The target is a GNAT-family acetyltransferase from the Terrabacteria group, or possibly one domain of it.

Target sequence: MGELVSLLNQMLARKDRFYYAIIDKATGKALGTFSLMRIDQNNRVIEVGAVTFSPELRGTRIGTEAQYLLARYIFEELNYRRYEWKCDALNLPSRRVAERLGFVYEGTFRQAVVYKGRTRDTDWFVYD

Starting binder sequence: DENASVRLIFLNPPAGSEIAERMKRYLRFLEDPSNSLSDKAKVLDELYPDSQKVQKEYDKKYLQ

A model of the two together, with the target as the first chain:
């Protein structure tokens, strides 16, 4: 287990990703992280990714609540209009998490990525 | 949302800044299991405004 402080020290000044810790109000315990990435300010489009949930958060309404808080901030405070989740089409656990968090499947971009000499399809989800 | 059971804490303060060093101390305190829940709640109340301030500055520069 990497300590949250150690992870943060390694990533504090990144300009291409913006990290959020999900903190339990009652205990102060870190329950997971989100990251915002692939930021397109002109079109007001943004992706959430690098999602890490602790066991306490997985499959619970708390994870859904945390995602809702971030999405609300993005739409209402930052005036974005499109909030995306992308994953390898073979990554069924990631797809299930996206759906549980309120993202809706939009489509699959076939052969979107090359990885170790093989093409991979990308599943595309949108929060609306 | 005041009724939410969690808070989201923005984690990208400028490296080497005074606020980054304060946030590290707060987070070390929160991660230490020997510290009481009451004391951790007080630290979180200090950490959250610092986090929000940095978040708003970064939002203006990078997201808006």
């Amino acid at each position: 287990m990497g300590e949250l402080v150690s992870l943060l020290n390694q990533m504090l000044a990144r300009k291409d990703r913006f990290y959020y810790a999900i903190i339990d109000k009652a205990t102060g315990k870190a329950l997971g992280t989100f990251s915002l990435m692939r930021i397109d300010q002109n079109n007001r489009v943004i992706e959430v990714g690098a999602v890490t949930f602790s066991p306490e958060l997985r499959g619970t309404r708390i994870g859904t609540e945390a995602q809702y808080l971030l999405a609300r901030y993005i739409f209402e405070e930052l005036n974005y209009r499109r909030y995306e989740w992308k994953c390898d089409a073979l990554n069924l656990p990631s797809r299930r998490v996206a759906e549980r968090l309120g993202f809706v499947y939009e489509g699959t971009f076939r052969q979107a990525v090359v990885y170790k000499g093989r093409t991979r399809d990308t599943d595309w989800f949108v929060y609306d | 949302d005041e009724n939410a059971s969690v808070r989201l804490i923005f984690l990208n303060p400028p490296a080497g800044s005074e606020i980054a060093e304060r946030m590290k101390r707060y987070l070390r305190f929160l991660e230490d299991p020997s510290n009481s829940l009451s004391d951790k709640a007080k630290v979180l109340d200090e950490l959250y405004p610092d986090s929000q301030k940095v978040q708003k500055e970064y939002d203006k520069k990078y997201l808006q």

Every structure and outcome here is computed by comparing predicted complexes, and none is measured.

Problem: If the binder carried p.Val6Leu + p.Tyr62Ile, would it be predicted to hold the target more firmly?

Solution: No, far less firmly, so the starting design remains the running best. Binder Val6, on the strand, nestles against target Ile22, Ile23 and Ala66. Binder Tyr62, on the second helix, rests against target Phe18 and makes a backbone hydrogen bond to Gln41. The variant has no reliable placement, and either crowding at position 6 or losing the ring at 62 could be responsible.

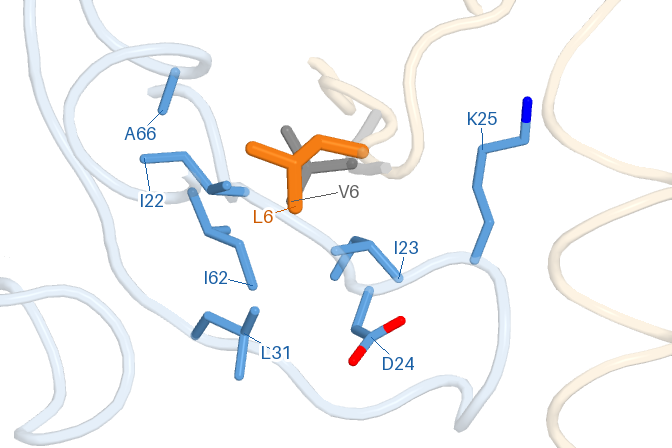
The p.Val6Leu site near target Ile22, Ile23 and Ala66, with the old side chain gray, the new one orange and target residues blue. Dashes in these pictures mark polar contacts in a single prediction; the description keeps to bonds found in a majority of the models.

Problem: Is the p.Leu37Phe + p.Gln55Arg variant predicted to bind more tightly than the running best?

Solution: No; predicted binding is weaker. On the binder's second helix, Leu37 touches target Thr27, while Gln55 lies against target Tyr73 and hydrogen-bonds to it. Both replacements are bulkier, but with the complex uncertain, neither can be singled out.

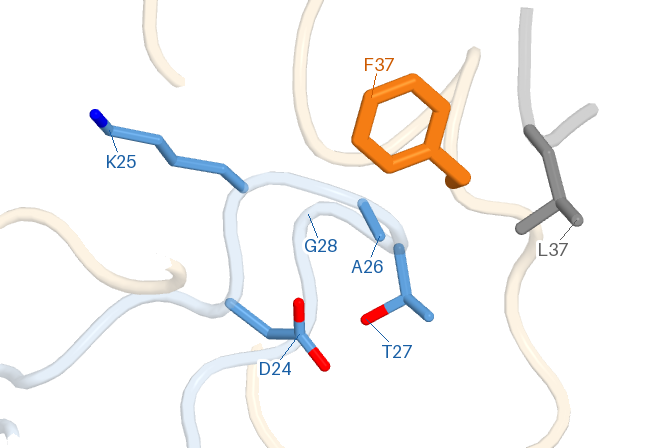
The p.Leu37Phe site beside the target loop around Thr27.

Problem: Is p.Phe10Ile + p.Lys40Leu predicted to be worse at binding than the running best?

Solution: Yes, worse. Ile10, on the binder's strand, still meets target Phe18 and Tyr20, but without an aromatic ring. On the second helix, Lys40 only grazes target Thr27, whereas Leu40 reaches target Leu8. Despite some new contacts, the binder's own Leu8 loses target Leu69 and Leu70, suggesting a less snug strand.

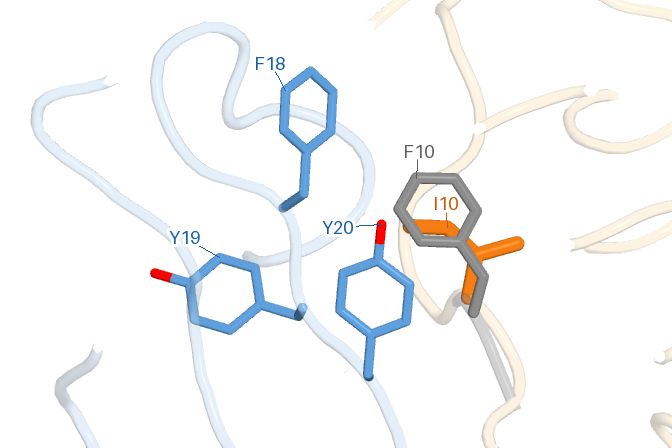
The p.Phe10Ile site with target Phe18, Tyr19 and Tyr20.

Problem: Would p.Leu8Gly + p.Phe10Leu give the binder a firmer predicted hold?

Solution: No, a far looser one, with no dependable bound arrangement. On the binder's strand, Leu8 covers target Ile22, Leu69 and Leu70, and Phe10 meets target Phe18 and Tyr20. Glycine removes a side chain and tends to destabilize strands, while leucine removes a ring, so both may contribute.

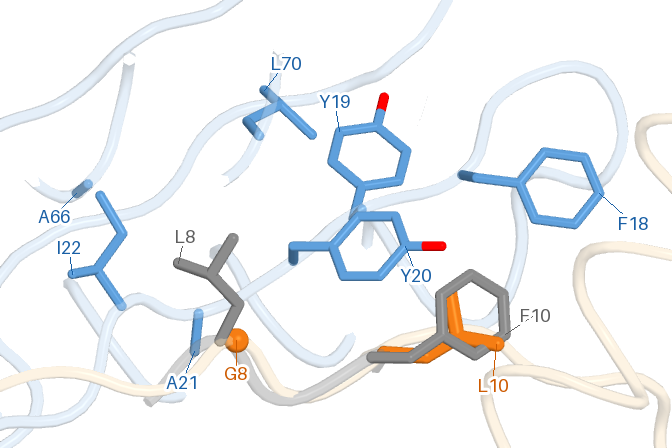
The p.Leu8Gly + p.Phe10Leu sites near target Phe18, Tyr20, Ile22 and Leu70.

Problem: Does p.Gln55Arg alone tighten predicted binding?

Solution: No; it weakens it. Binder Arg55 stays against target Tyr73, but trades glutamine's hydrogen bond to that residue for a salt bridge with target Glu77. Charge pairs at a surface compete with water, which may be why the exchange brings no benefit.

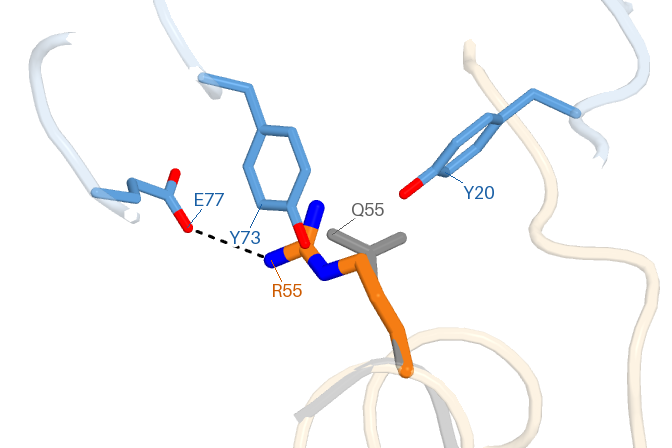
The p.Gln55Arg site with target Tyr20, Tyr73 and Glu77.

Problem: Does p.Leu8Tyr make a worse predicted binder than the running best?

Solution: Yes, far worse, and its position on the target becomes uncertain. Binder Leu8 occupies the hydrophobic patch of target Ile22, Leu69 and Leu70. Tyrosine's rigid ring and polar hydroxyl probably fit poorly there. With glycine also faring badly, albeit alongside another change, the site seems to want a medium-sized aliphatic group.

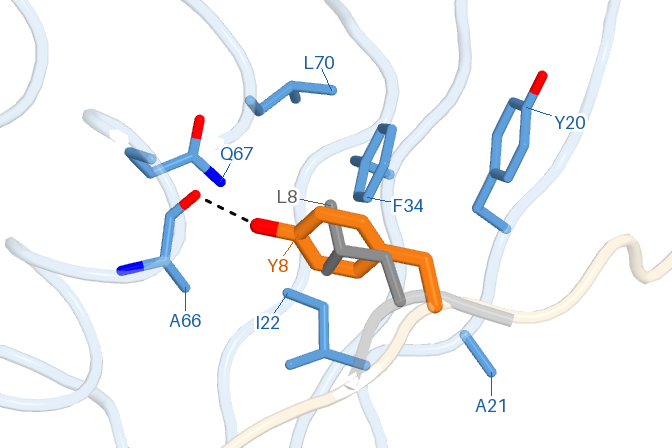
The p.Leu8Tyr site among target Ile22, Phe34, Ala66 and Leu70.

Problem: With p.Asp1Val, would the binder be expected to grip more firmly?

Solution: No, less firmly. Asp1, at the tip of the binder's opening loop, forms a salt bridge with target Arg72 and a backbone hydrogen bond to Lys25. Val1 gives up both and simply leans on target Leu69 and Arg72. Nonpolar contact apparently cannot replace these polar links.

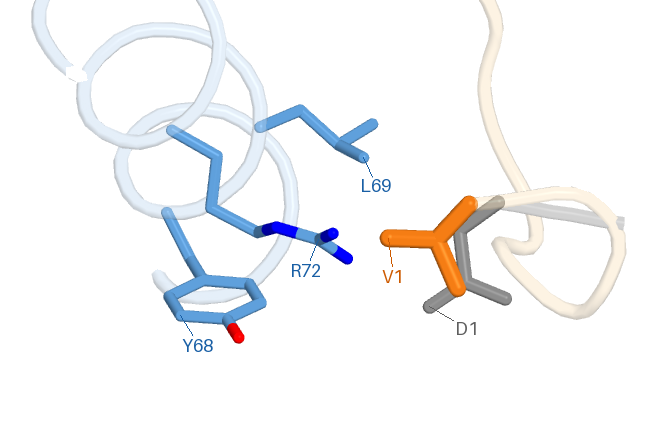
The p.Asp1Val site with target Tyr68, Leu69 and Arg72.

Problem: Is tighter binding predicted for p.Leu11Glu?

Solution: No; predicted binding is far weaker, with no convincing placement. Just past the binder's strand, Leu11 pairs backbone to backbone with target Tyr19 and lies across Tyr19, Tyr20 and Ala21. Glutamate could offer the same backbone groups, so the likely trouble is burying a charge against a largely nonpolar surface.

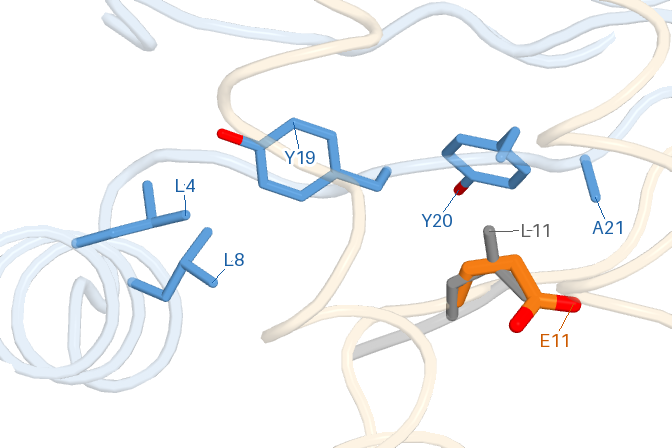
The p.Leu11Glu site near target Leu4, Leu8, Tyr19 and Ala21.

Problem: Is p.Leu63Val expected to bind worse than the running best?

Solution: Yes, far worse, leaving no trustworthy complex. At the end of the binder's second helix, Leu63 fits among target Phe18, Ile39 and Leu78, and its backbone hydrogen-bonds to Tyr80. Valine is shorter and less suited to helices, so it may fail to fill this hollow.

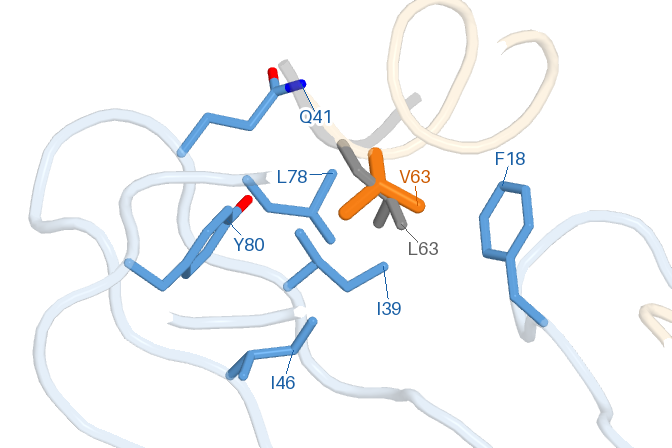
The p.Leu63Val site among target Phe18, Ile39, Leu78 and Tyr80.

Problem: Would a binder bearing p.Phe10Tyr + p.Pro13Gln hold on more firmly in the prediction?

Solution: No, far less firmly, and it cannot be placed with confidence. Tyr10 adds a hydroxyl to the binder ring that meets target Phe18 and Tyr20. Gln13 replaces a loop proline that touches target Leu12. The hydroxyl may be hard to accommodate, but the two changes cannot be separated.

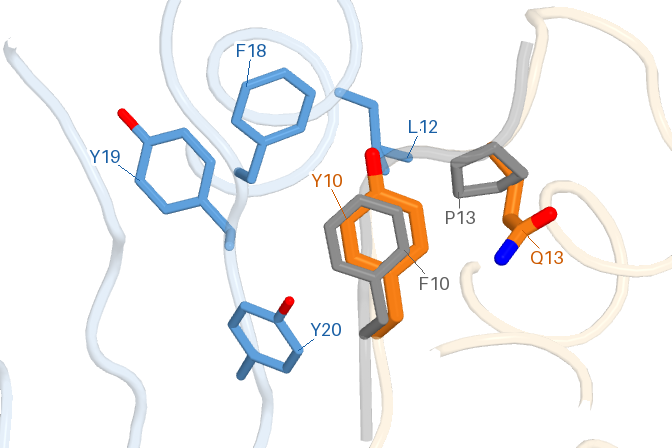
The p.Phe10Tyr + p.Pro13Gln sites with target Leu12, Phe18 and Tyr20.

Problem: Does p.Ala4Ser + p.Pro13Ala bind more tightly than the running best, as modelled?

Solution: Yes, far more tightly in the prediction, and it becomes the running best. In the binder's opening loop, Ser4 keeps alanine's contacts with target Glu65 and Leu69 and its backbone hydrogen bond to Lys25, then adds a side-chain bond to Lys25. Ala13 only brushes target Leu12, so proline's contact there appears dispensable. The extra bond or a freer loop could explain the gain, but neither change is tested alone.

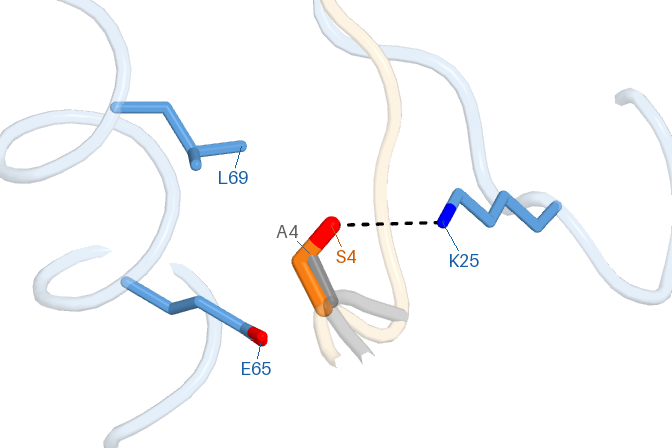
The p.Ala4Ser site with target Lys25, Glu65 and Leu69.

Problem: Is p.Arg7Tyr a worse predicted binder than this new running best?

Solution: No, it's better, and it is carried forward with Ser4 and Ala13. Like arginine, binder Tyr7 pairs its backbone with target Ile23 and lies against Lys25, so its own contacts do not explain the gain. A neutral ring may suit the lysine better than another positive charge. On the binder's first helix, Lys24 also gains contact with target Leu8, and Glu31 with target Gly2 and Glu3.

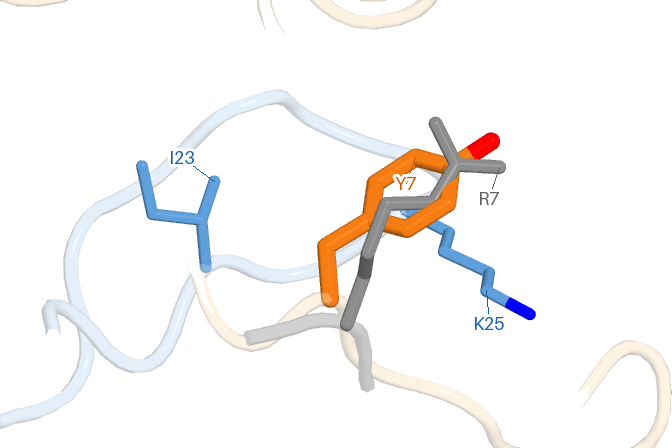
The p.Arg7Tyr site with target Ile23 and Lys25.

Problem: On this background, would p.Gln55Arg firm up the predicted hold?

Solution: No, it is about as firm as before, and Gln55 stays. Binder Arg55 keeps contact with target Tyr20 and Tyr73, again exchanging the Tyr73 hydrogen bond for a salt bridge to Glu77. Binder Asp59 now sits near that same glutamate, and their repulsion may offset any benefit. The bridge helps on neither background.

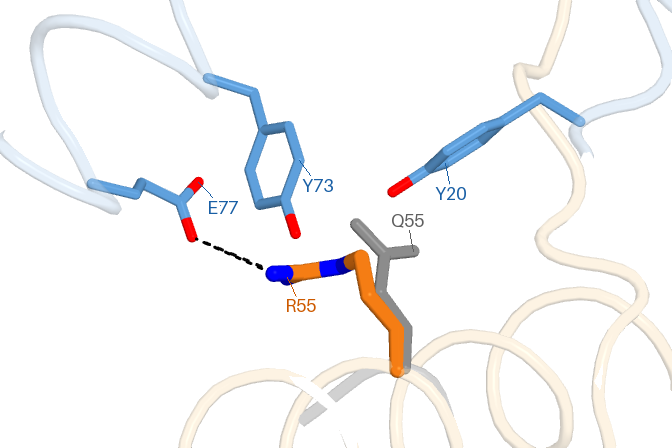
The p.Gln55Arg site beside target Tyr20, Tyr73 and Glu77.

Problem: Is p.Phe10Leu by itself predicted to bind more tightly?

Solution: No; predicted binding is far weaker. Binder Leu10 still touches target Phe18 and Tyr20, but the binder's first helix loses contacts with target Gly2, Leu4 and Leu8. Isoleucine and tyrosine here also appear only in poorer variants, suggesting that a flat, wholly nonpolar ring seats the binder best.

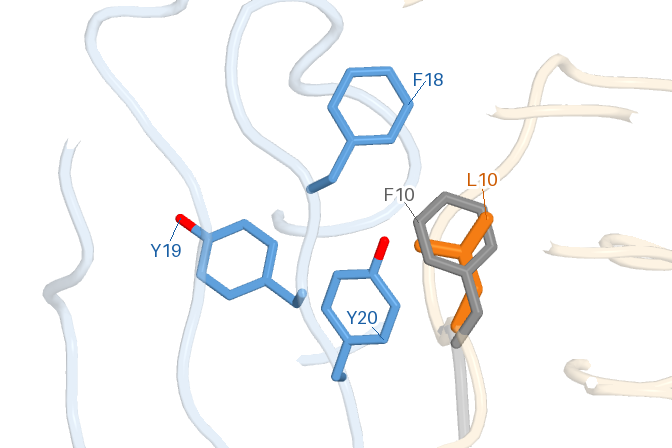
The p.Phe10Leu site with target Phe18, Tyr19 and Tyr20.

Problem: Is p.Ile9Phe worse than the running best in predicted binding?

Solution: Yes, worse. Phe9 preserves the binder strand's backbone pairing with target Ala21 and its contact with Ile23. However, binder Glu31 loses its hydrogen bond to the backbone of target Glu3, and binder Leu44 leaves target Lys25. The larger ring may nudge the binder's helices out of position.

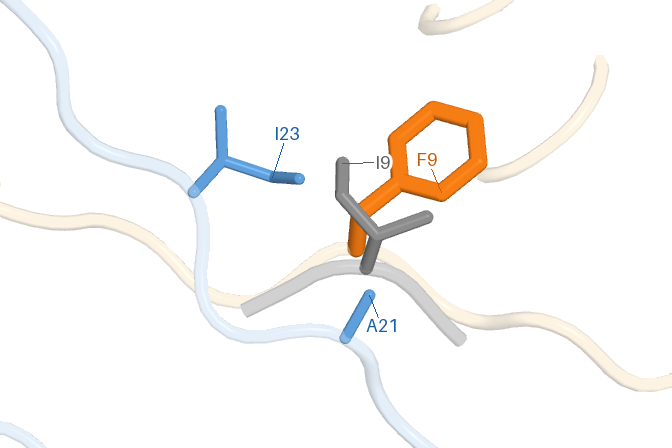
The p.Ile9Phe site with target Ala21 and Ile23.

Problem: Would the modelled grip be firmer with p.Tyr7Ser + p.Tyr62Phe?

Solution: No, it is less firm. Binder Ser7 keeps the backbone pairing with target Ile23 but no longer rests against Lys25. Binder Phe62 retains tyrosine's contacts with target Lys15, Phe18 and Gln41. That makes position 7 the likelier cause, though this is unproven, and binder Glu31 also loses its bonds to the target's backbone.

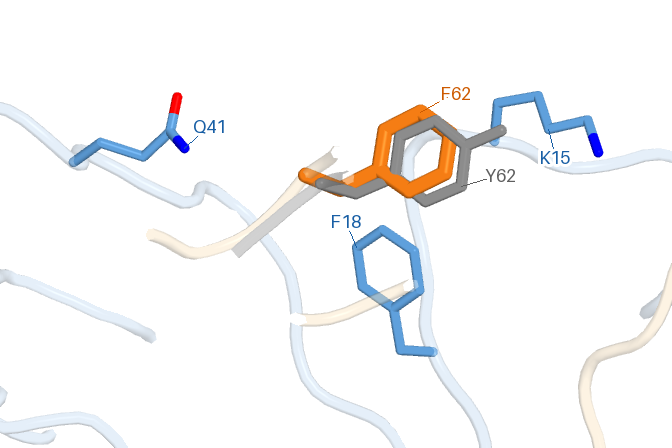
The p.Tyr62Phe site with target Lys15, Phe18 and Gln41.

Problem: Does p.Glu2Pro + p.Lys61Glu tighten the computed binding?

Solution: No, it is essentially unchanged, and the running best stands. Binder loop position 2 only skims target Lys25 with either residue. On the second helix, Lys61 has no consistent partner and Glu61 scarcely reaches target Gln41. Such peripheral positions seem to tolerate even a charge reversal.

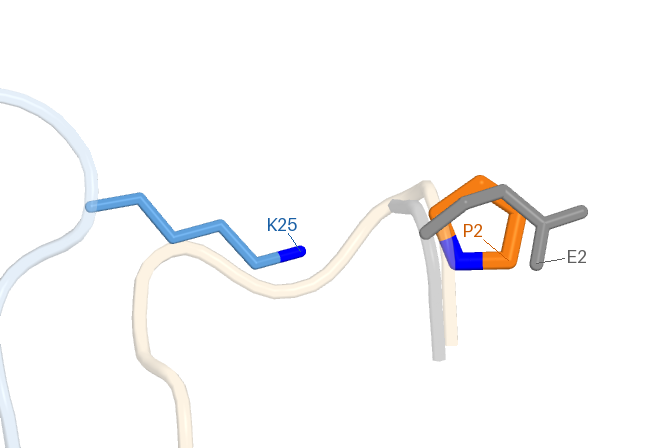
The p.Glu2Pro site beside target Lys25.

Problem: Is p.Lys24Ile + p.Glu31Thr predicted to bind worse than the running best?

Solution: Yes, worse. On the binder's first helix, Ile24 keeps lysine's contacts with target Val5 and Leu8 but cannot hydrogen-bond to Asn9. Glu31 touches target Gly2 and Leu4 and bonds to the backbone of Glu3 and Leu4, whereas the shorter Thr31 makes no lasting contact. New contacts between the binder's loop and target Leu12 apparently do not compensate.

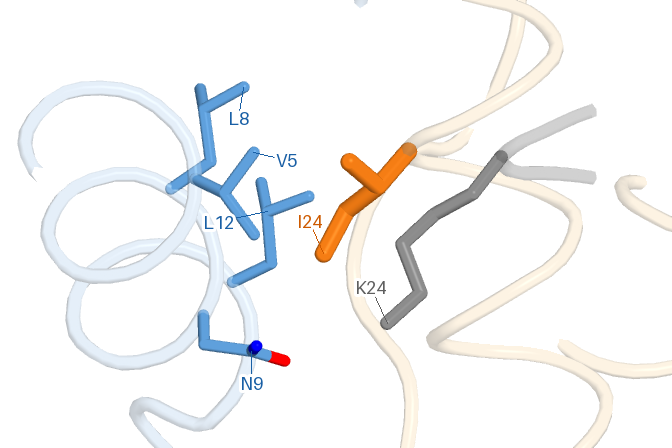
The p.Lys24Ile site with target Val5, Leu8, Asn9 and Leu12.

The best design overall carries p.Ala4Ser + p.Arg7Tyr + p.Pro13Ala. It has a confidently modelled interface and is predicted to bind far better than the starting design.

Final binder sequence: DENSSVYLIFLNAPAGSEIAERMKRYLRFLEDPSNSLSDKAKVLDELYPDSQKVQKEYDKKYLQ

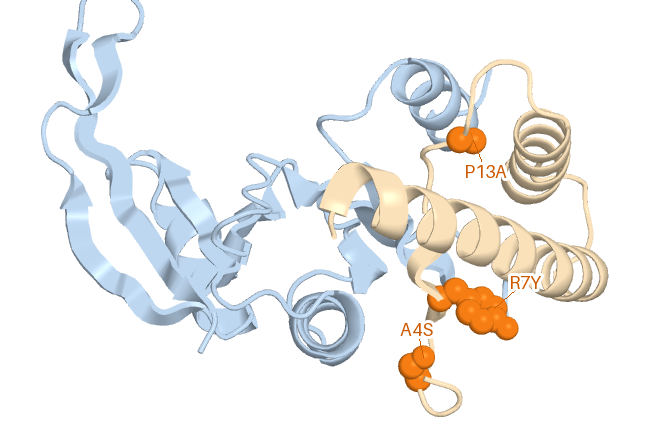
The whole final complex, with the target pale blue, the binder pale orange and side chains that differ from the start as orange spheres.

Against this target, the predictions favor a binder strand that pairs with the backbone from target Tyr19 to Lys25 and presents closely fitted hydrophobic side chains. In the binder, that means leucine at 8 and 11, phenylalanine at 10, isoleucine at 9 and probably valine at 6. Binder Leu63 supplies another anchor among target Phe18, Ile39 and Leu78.

Around this core, they favor binder Asp1 opposite target Arg72, Tyr7 against target Lys25, and Ser4 together with Ala13. Binder Lys24 and Glu31, at least as a pair, are worth keeping for their hydrogen bonds to the start of the target chain, while positions 2 and 61 look permissive. The predictions discourage extra bulk at binder positions 8 and 9, a negative charge at 11, shrinking 10 or 63, and counting on a new salt bridge at 55.